# Nanobody variants against a GAF domain-containing protein

The target is a GAF domain-containing protein from Pseudomonadota; the sequence shown may be one domain of it.

Target sequence, numbered from its first residue: MSTLLCKVMAFQPQEGDFLMIAGVGWKPGYVGHARAGADLESPAGFAFQTRRAVISNHLQAEARFRTPRILADHNVKRAINVVLLVADEPYGVLEVDSPLDGRFTEADLAFMRPLPIS

Starting nanobody, also numbered straight along the chain: QVQLQESGGGLVQAGGSLRLSCAVSGSISSFIILDWYRQAPGKQRELVASLIRGQPAEYADSVKGRFTITRDNAKNTVYLQMNSLKPEDTAVYYCHAMRLSSSGRVGSEDYWGQGTQVTVSS

Backbone model:
Amino acid sequence: MSTLLCKVMAFQPQEGDFLMIAGVGWKPGYVGHARAGADLESPAGFAFQTRRAVISNHLQAEARFRTPRILADHNVKRAINVVLLVADEPYGVLEVDSPLDGRFTEADLAFMRPLPIS
Amino acid sequence: QVQLQESGGGLVQAGGSLRLSCAVSGSISSFIILDWYRQAPGKQRELVASLIRGQPAEYADSVKGRFTITRDNAKNTVYLQMNSLKPEDTAVYYCHAMRLSSSGRVGSEDYWGQGTQVTVSS
Repeated sequence: MSTLLCKVMAFQPQEGDFLMIAGVGWKPGYVGHARAGADLESPAGFAFQTRRAVISNHLQAEARFRTPRILADHNVKRAINVVLLVADEPYGVLEVDSPLDGRFTEADLAFMRPLPIS
Repeated sequence: QVQLQESGGGLVQAGGSLRLSCAVSGSISSFIILDWYRQAPGKQRELVASLIRGQPAEYADSVKGRFTITRDNAKNTVYLQMNSLKPEDTAVYYCHAMRLSSSGRVGSEDYWGQGTQVTVSS
């Protein structure tokens, strides 16, 4: 979709959080600067720590996780978070976001999961 | 060593019910995720039902309204109640449990049972 946003959140061992190191569709000032928590209440943190992908199809009603403010700033309605592994170790999280109504599914996860980073 | 042992599988007629049990040899309360997976012949293993700590139970679309996952911490057992069974539910069902390692950020400890066969005849 031409309206999709995506980002790579890299875990920062010294700070204990994520830094957005890459992305498409975000306003200026976010890539290279935006940060997010890596705790289990963060969607990215949960995906990173558990290696279980997080599908959020109704962010306005999401009760499982704290919704990052950057998503509201971009009118994001749904998101997928998938752990990125380097040499079989967690490196960070790939996130795909949409401001449009719709549904991400398990098929979308299969598309994302075979993305090796070596 | 944590071990998971499934039981309760068998042959059942379409429309019938089965209850699967997964006995955990350690404390079930230490796990963040407790799941049932299934694998039909010629198909990839798929998640059927999941209990994640602090969240409502989640189900594959194909089983919503028919299957219920529960846990009994005192018995260290996870259950899958399967109602209104269909021939397409025929598969080997696997119990899976996950907890975080002591490092928290590096990995998880994942445990799998050996599986129990469920066969639904028409």

Every structure and every binding outcome on this page is computed; none has been measured.

## Gly104 to Gln and Val106 to Arg

This variant changes two CDR3 residues, Gly104 to Gln and Val106 to Arg, and is predicted to bind better than the starting nanobody. It becomes the parent sequence. Gly104 has no steady contact with the target, and Gln104 adds only a light touch on target Phe11. The larger change is at 106, where Val only grazes target Pro90 while Arg lies against target Phe11 and Phe48. The neighboring binder Arg105 also engages: its side chain hydrogen-bonds to the backbone of target Gly16 and rests against target Ala38 and Gln49. A likely reason for the gain is that the longer Arg106 side chain covers more of the target's aromatic surface than Val can.

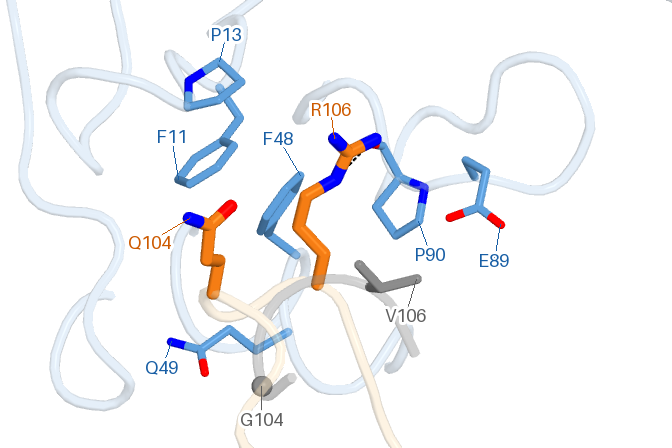
Close-up of Val106 to Arg and Gly104 to Gln, with old side chains gray, new ones orange and target residues, including Phe11, Phe48 and Pro90, in blue. Throughout, dashed lines are the polar contacts of just the one model drawn; some don't hold up in repeat predictions, and the text doesn't count them.

## Asp35 to Asn, Ser50 to Glu and Leu100 to Phe

Here one mutation falls in each CDR: Asp35 to Asn in CDR1, Ser50 to Glu in CDR2 and Leu100 to Phe in CDR3. The variant is predicted to bind much more weakly, so the parent sequence stays. In the parent, Asp35 forms a salt bridge with target Arg52, Ser50 hydrogen-bonds to the same Arg, and Leu100 sits against target Leu40 and Gln49. The model finds no reliable placement for the variant, so its new contacts cannot be read. Asn35 is neutral, and losing the charge that pairs with Arg52 probably contributes, though the three mutations cannot be separated.

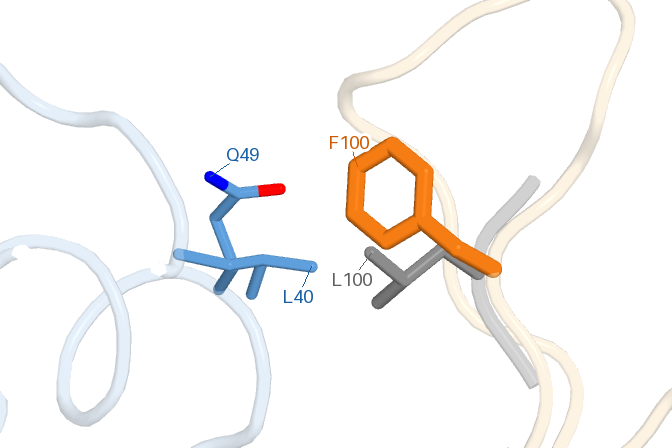
Close-up of Leu100 to Phe, with the variant laid onto the earlier design's pose and target Leu40 and Gln49 drawn.

## Gln55 to Asn, Leu100 to Tyr and Arg105 to Asn

Gln55 to Asn in CDR2 is combined with Leu100 to Tyr and Arg105 to Asn in CDR3. Together they are computed to be strongly unfavorable, and the parent sequence is kept. Gln55 lies against target Arg64, Leu100 covers target Leu40 and Gln49, and Arg105 reaches the backbone of target Gly16 while resting on Ala38 and Gln49. None of these contacts can be confirmed in the variant, whose position on the target is uncertain. Asn105 is shorter than Arg and uncharged, so it may fail to reach the same stretch of target, but the blame could equally lie with either partner.

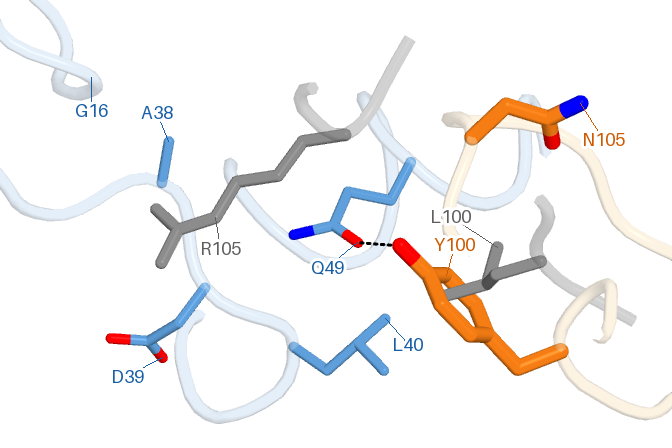
Close-up of Leu100 to Tyr and Arg105 to Asn, with target Gly16, Ala38, Asp39, Leu40 and Gln49 drawn.

## Asp35 to Trp, Leu100 to Tyr and Arg105 to Asn

The same two CDR3 mutations, Leu100 to Tyr and Arg105 to Asn, now accompany Asp35 to Trp in CDR1. This variant too is predicted to bind far worse than the parent sequence, which remains in place. Trp35 replaces the acid that pairs with target Arg52 with a large, neutral aromatic ring, which plausibly removes a favorable charge interaction. The predicted complex is again too uncertain to show what Trp35, Tyr100 or Asn105 touches. Since the CDR3 pair is shared with the previous variant, the result does not reveal how much Trp35 itself matters.

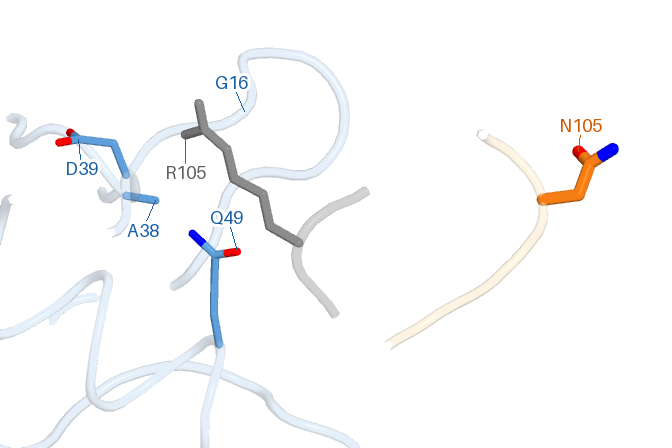
Close-up of Arg105 to Asn, with the variant laid onto the earlier design's pose and target Gly16, Ala38, Asp39 and Gln49 drawn.

## Asp35 to Tyr, Leu100 to Phe and Arg106 to Lys

With Asp35 to Tyr in CDR1 and Leu100 to Phe and Arg106 to Lys in CDR3, the variant is expected to hurt binding badly. The parent sequence is unchanged. Tyr35 can be polar at its hydroxyl but carries no negative charge to offer target Arg52. Lys106 keeps the positive charge of Arg106, which in the parent lies along target Phe11 and Phe48, and Phe100 stays hydrophobic while becoming larger than Leu. No trustworthy binding position emerges, so the loss of the acid at 35 is a reasonable suspect rather than an established cause.

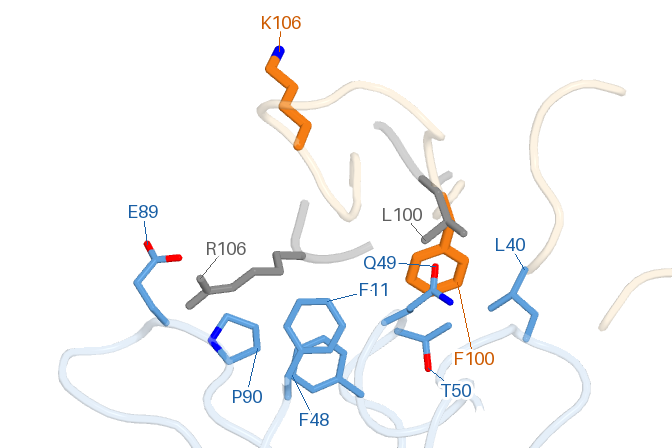
Close-up of Leu100 to Phe and Arg106 to Lys, with the variant laid onto the earlier design's pose and target residues including Phe11, Leu40, Phe48 and Gln49 drawn.

## Asp35 to Glu, Leu100 to Thr and Arg105 to Thr

This variant combines Asp35 to Glu in CDR1 with Leu100 to Thr and Arg105 to Thr in CDR3. It is predicted to bind worse, by a plain margin, and is not carried forward. Glu35 preserves the salt bridge with target Arg52, so that contact alone does not rescue the design. Thr100 makes only slight contact with target Asp39 and Leu40, and Thr105 just grazes Phe11 and Gly16. The binder also shifts: Ile32 moves onto target Leu40 and Glu41, while Ile33 leaves Thr50 and Arg52 and Glu58 loses its salt bridge with Arg64. Thr is smaller and more polar than Leu, which may explain the thinner contact at 100.

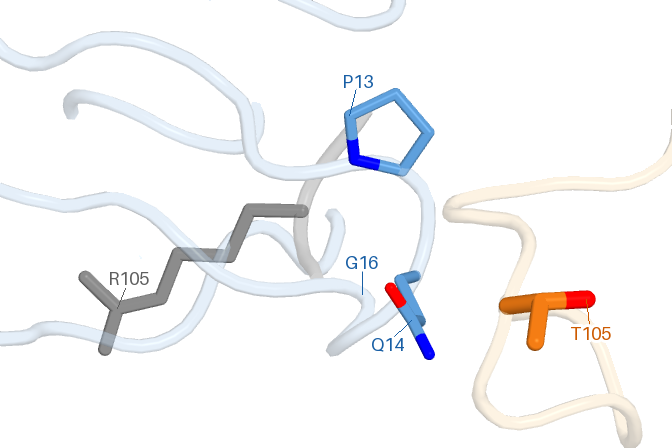
Close-up of Arg105 to Thr, with the old binder laid onto the new pose and target Pro13, Gln14 and Gly16 drawn.

## Met98 to Leu and Asp110 to Pro

Met98 to Leu and Asp110 to Pro, both in CDR3, are together predicted to impair binding severely. The parent sequence stays as it is. Met98 sits against target Thr50, whereas Asp110 has no steady target contact. Leu98 is still hydrophobic and similar in size, so the swap looks mild on paper. The variant's placement cannot be trusted, and the parent's contacts do not explain why the outcome is so poor.

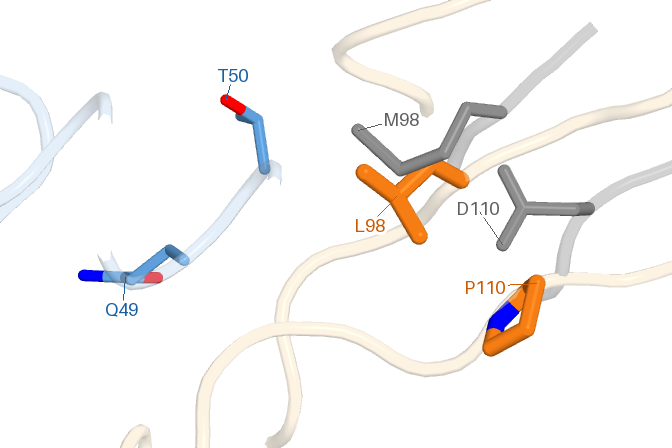
Close-up of Met98 to Leu and Asp110 to Pro, with target Gln49 and Thr50 drawn.

## Asp35 to Glu, Glu58 to Asp and Arg105 to Thr

Asp35 to Glu in CDR1, Glu58 to Asp in CDR2 and Arg105 to Thr in CDR3 make up this variant, which is computed to be highly unfavorable. Nothing is carried forward. Both acid swaps keep their negative charge: position 35 faces target Arg52 and position 58 faces target Arg64. Thr105, however, gives up the charge and length of an Arg that reaches the backbone of Gly16 and lies on Ala38 and Gln49. That is the most visible chemical loss, but with no dependable pose it remains an inference.

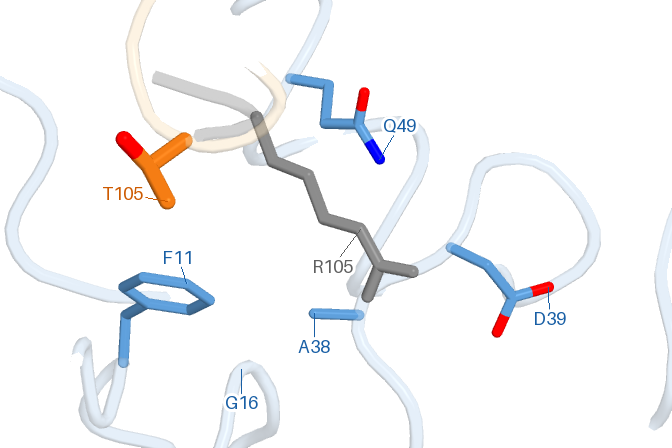
Close-up of Arg105 to Thr, with target Phe11, Gly16, Ala38, Asp39 and Gln49 drawn.

## Ile32 to Leu and Ser50 to Arg

Ile32 to Leu in CDR1 and Ser50 to Arg in CDR2 are predicted to bind much worse than the parent sequence, which is retained. Ile32 makes only light contact with target Leu40, and Leu32 is a close hydrophobic relative. Ser50 is the more exposed choice because it hydrogen-bonds to target Arg52. Placing a second Arg there probably brings like charges together, although the uncertain pose prevents a direct check.

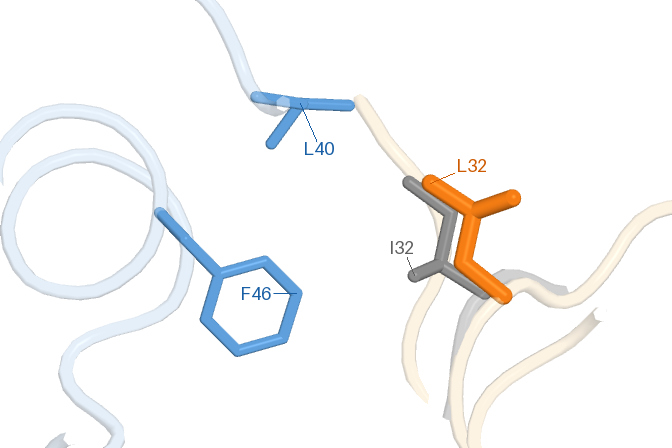
Close-up of Ile32 to Leu, with the variant laid onto the earlier design's pose and target Leu40 and Phe46 drawn.

## Ile32 to Leu, Arg105 to Leu and Arg106 to Trp

Ile32 to Leu returns, now alongside Arg105 to Leu and Arg106 to Trp in CDR3. The combination is expected to hurt binding, though less drastically than the preceding variant, and the parent sequence holds. Several new contacts look attractive: Leu32 rests on target Gln49 and Thr50, Leu105 on Phe11 and Pro13, and Trp106 on Phe11, Phe48 and Gln49, with its backbone hydrogen-bonding to Arg51. But the binder shifts. The Gly16 backbone contact made by Arg105 disappears, Glu58 loses its salt bridge with Arg64, and Leu100 no longer touches Leu40. Added hydrophobic contact may simply not repay the lost polar ones.

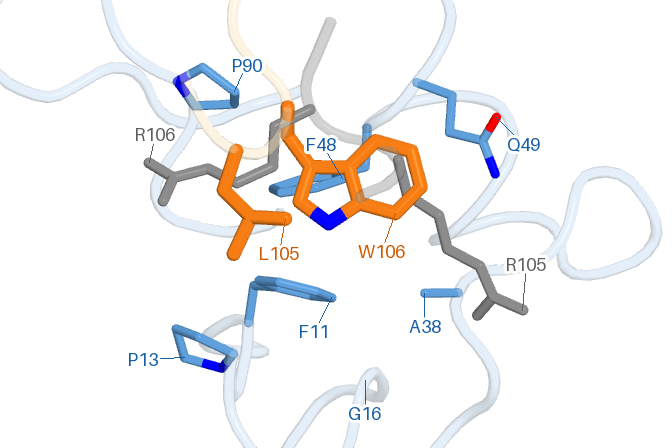
Close-up of Arg106 to Trp and Arg105 to Leu, with target residues including Phe11, Pro13, Gly16, Phe48 and Gln49 drawn.

## Ile33 to Val and Arg106 to Ser

Joining Ile33 to Val in CDR1 with Arg106 to Ser in CDR3 is predicted to weaken binding greatly, so the parent sequence continues. Ile33 lies against target Thr50 and Arg52, and Val33 would be a slightly smaller hydrophobic replacement. Ser106 is a bigger departure, since it is much shorter than the Arg that covers target Phe11 and Phe48. That lost reach may matter most, but the model gives no firm pose in which to verify it.

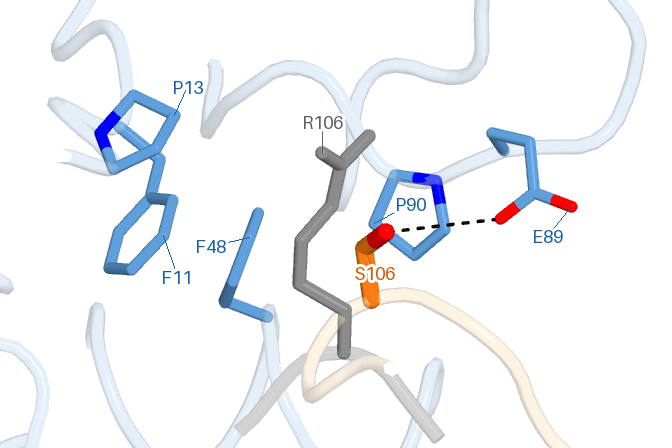
Close-up of Arg106 to Ser, with target Phe11, Pro13, Phe48, Glu89 and Pro90 drawn.

## Ile32 to Asn, Ser50 to Ala and Ser108 to Met

The mutations are Ile32 to Asn in CDR1, Ser50 to Ala in CDR2 and Ser108 to Met in CDR3. The variant is predicted to bind far more weakly and is dropped. Ala50 has no polar group with which to replace the hydrogen bond from Ser50 to target Arg52, a plausible part of the loss. Asn32 is polar where Ile lightly touches target Leu40, and Met108 is much larger than the Ser that skims Gln49. With the pose unresolved, their separate effects stay unknown.

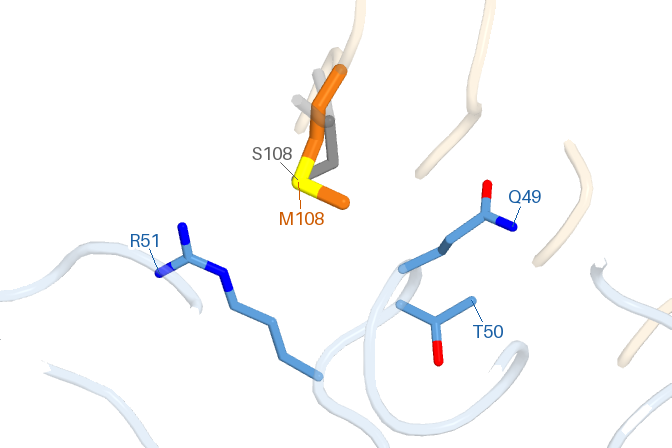
Close-up of Ser108 to Met, with the variant laid onto the earlier design's pose and target Gln49, Thr50 and Arg51 drawn.

## Ile33 to Val, Met98 to Leu and Asp110 to Pro

Ile33 to Val in CDR1 joins the CDR3 pair Met98 to Leu and Asp110 to Pro, and this variant is predicted to bind more tightly. It becomes the new parent sequence. Val33 keeps its contact with target Thr50 but releases Arg52, Leu98 touches Thr50 and Arg51, and Pro110 brushes Arg51. The binder shifts so that Ile32 rests on Gln49 and Thr50 and Gln104 on Asp39, at the cost of the Glu58 to Arg64 salt bridge and the Arg105 contacts with Gly16 and Ala38. The CDR3 pair alone fared far worse against the same parent, so Val33 makes the difference in this setting. Its smaller side chain may permit the shift.

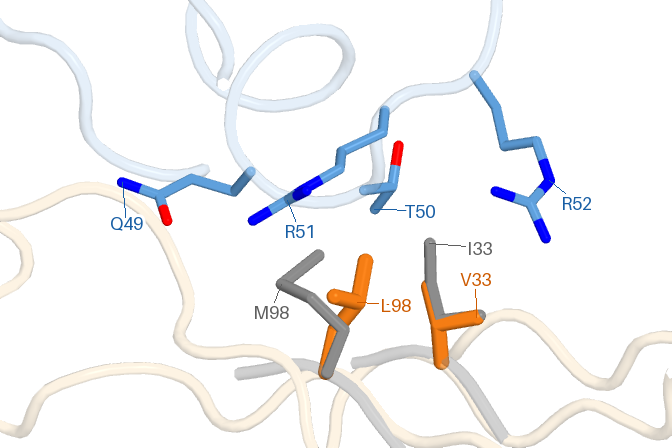
Close-up of Ile33 to Val and Met98 to Leu, with the old binder laid onto the new pose and target Gln49, Thr50, Arg51 and Arg52 drawn.

## Ile52 to Val, Arg106 to Asp and Pro110 to Phe

Ile52 to Val in CDR2, with Arg106 to Asp and Pro110 to Phe in CDR3, is computed to be very unfavorable. The parent sequence is not replaced. Ile52 lies against target Phe46, Thr50 and Arg52, and Val52 would stay hydrophobic. At 106 the parent's contact is now a hydrogen bond from the binder's backbone to target Gln49, so a new side chain need not abolish it. Pro110 only brushes Arg51. These contacts do not account for so large a predicted loss, and the variant has no dependable pose to consult.

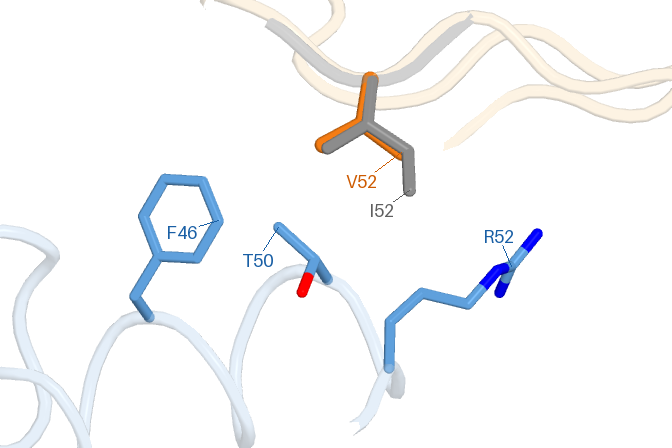
Close-up of Ile52 to Val, with the variant laid onto the earlier design's pose and target Phe46, Thr50 and Arg52 drawn.

## Ser50 to Glu and Leu100 to Ser

Ser50 to Glu in CDR2 and Leu100 to Ser in CDR3 are predicted to impair binding heavily, leaving the parent sequence in place. Glu50 does form a salt bridge with target Arg52, in place of the hydrogen bond from Ser50. On the other side, Ser100 has no steady contact where Leu100 covers Leu40 and Gln49. Gln104 also loses its hold on Asp39 and the Leu40 backbone, and Arg105 its hydrogen bond to the Glu15 backbone. A small polar Ser cannot supply Leu's hydrophobic surface, which may outweigh the new charge pair.

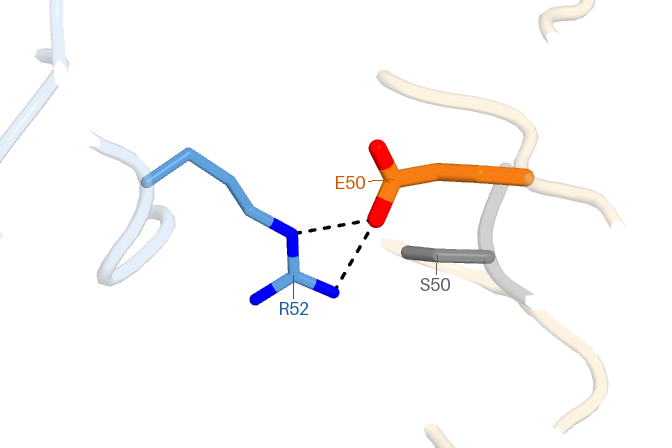
Close-up of Ser50 to Glu, with target Arg52 drawn.

## Gln104 to Gly, Gly107 to Ser and Ser108 to Leu

Three CDR3 mutations, Gln104 to Gly, Gly107 to Ser and Ser108 to Leu, give a variant predicted to bind much worse. The parent sequence remains. Gln104 rests on target Asp39 and Leu40, and its side chain hydrogen-bonds to the Leu40 backbone; Gly has no side chain to do this. Ser108 uses both its backbone and its side chain to hydrogen-bond with Gln49, while Gly107 lightly meets Phe11, Phe48 and Gln49. Losing polar side chains at 104 and 108 is a likely handicap, but the pose is too unsure to apportion it.

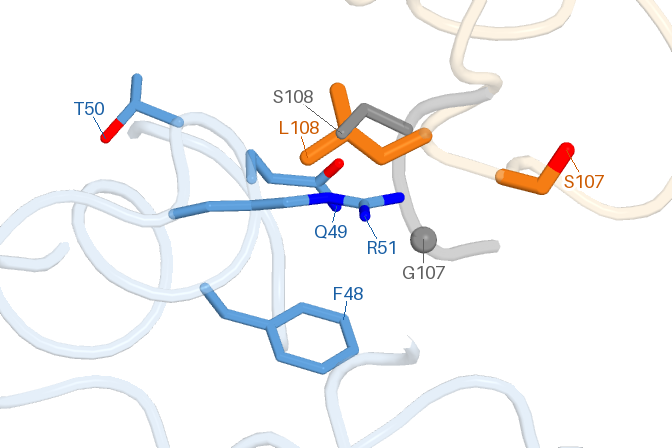
Close-up of Ser108 to Leu and Gly107 to Ser, with the variant laid onto the earlier design's pose and target Phe48, Gln49, Thr50 and Arg51 drawn.

## Ile52 to Val, Ala57 to Pro and Gly107 to Pro

Ile52 to Val and Ala57 to Pro in CDR2, plus Gly107 to Pro in CDR3, are predicted to improve binding, and the variant becomes the parent sequence. Val52 still sits on target Phe46 and Thr50 but lets go of Arg52. Position 57 has no steady target contact before or after. Pro107 shows the clearest gain, lying against Phe11, Phe48 and Pro90 where Gly makes only light contact. Its added nonpolar surface probably suits this hydrophobic patch, though the three mutations are not tested apart.

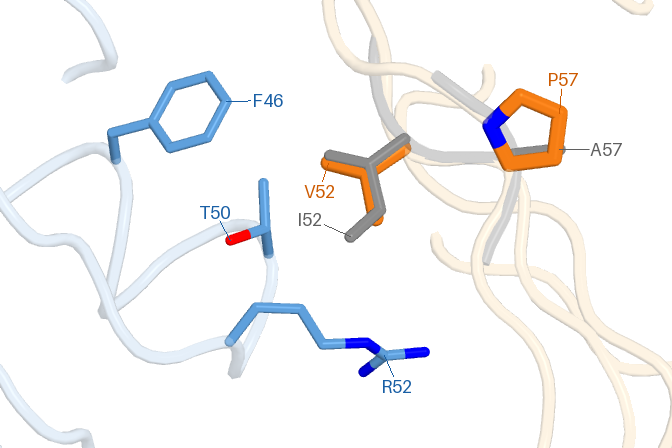
Close-up of Ile52 to Val and Ala57 to Pro, with target Phe46, Thr50 and Arg52 drawn.

## Arg53 to Met, Leu100 to Met and Ser108 to Gly

Arg53 to Met in CDR2 is paired with Leu100 to Met and Ser108 to Gly in CDR3, and the set is predicted to bind far worse than the parent sequence, which is kept. Met53 touches target Leu40 and Phe46 as lightly as Arg53 does. Met100 keeps only a faint contact with Leu40, and Gly108 retains a backbone hydrogen bond with Gln49 but has no side chain to make the other. Leu98 leaves Arg51, and Gln104 leaves Asp39 and the Leu40 backbone. New hydrogen bonds from Gln104 to Gln49 and from Arg106 to the Pro13 backbone do not appear to compensate.

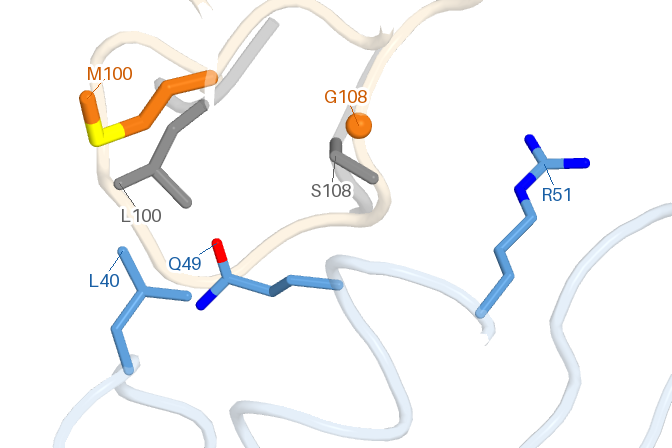
Close-up of Ser108 to Gly and Leu100 to Met, with target Leu40, Gln49 and Arg51 drawn.

## Final sequence

The best design is the variant with Val52, Pro57 and Pro107, which also carries Gln104, Arg106, Val33, Leu98 and Pro110 from earlier steps. It is predicted to bind far better than the starting nanobody, with a confidently modelled interface.

Final nanobody: QVQLQESGGGLVQAGGSLRLSCAVSGSISSFIVLDWYRQAPGKQRELVASLVRGQPPEYADSVKGRFTITRDNAKNTVYLQMNSLKPEDTAVYYCHALRLSSSQRRPSEPYWGQGTQVTVSS

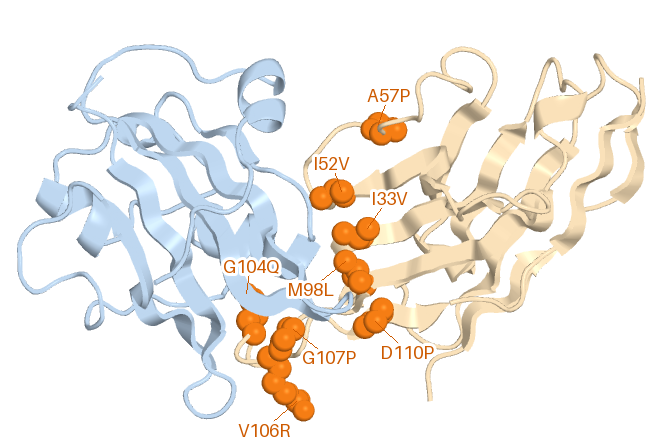
The whole final complex, with the target pale blue, the binder pale orange and the side chains that differ from the start shown as orange spheres.

## What this target wants from a binder

The predictions favor an acid at binder position 35, facing target Arg52. Neutral replacements all appear in much weaker variants. Glu keeps the salt bridge where a pose can be read, yet its variants also do worse, so Asp is the safer choice. Beside it, Ser50 is best left alone: Glu, Arg and Ala all come with large predicted losses, even when Glu pairs with Arg52. Every one of these tests includes other mutations.

Around target Phe46 and Thr50, the predictions favor compact hydrophobic side chains: Val33, Val52 and Leu98, with Ile32 alongside. Context matters, since Val33 and Val52 each also occur in a failed combination, and Leu98 with Pro110 does well only once Val33 is present.

Leu100 deserves the most caution. Phe, Tyr, Thr, Ser and Met all accompany predicted losses, which suggests that a medium-sized hydrophobic side chain suits target Leu40 and Gln49, though none was tried alone.

In the rest of CDR3, the predictions favor Gln104 and Ser108 for polar contacts with the target backbone at Leu40 and Gln49, and Arg105 for reaching the backbone near Glu15 and Gly16. Arg106 is also worth keeping, although its final contact comes from its backbone, so the need for its side chain is less certain. Pro107 fits the nonpolar patch of Phe11, Phe48 and Pro90.

What to avoid, on these predictions, is removing the acid facing Arg52, placing positive charge at position 50, or trading the polar CDR3 side chains for extra hydrophobic bulk. New contacts alone are a poor guide: several variants gain them and are still predicted to bind worse.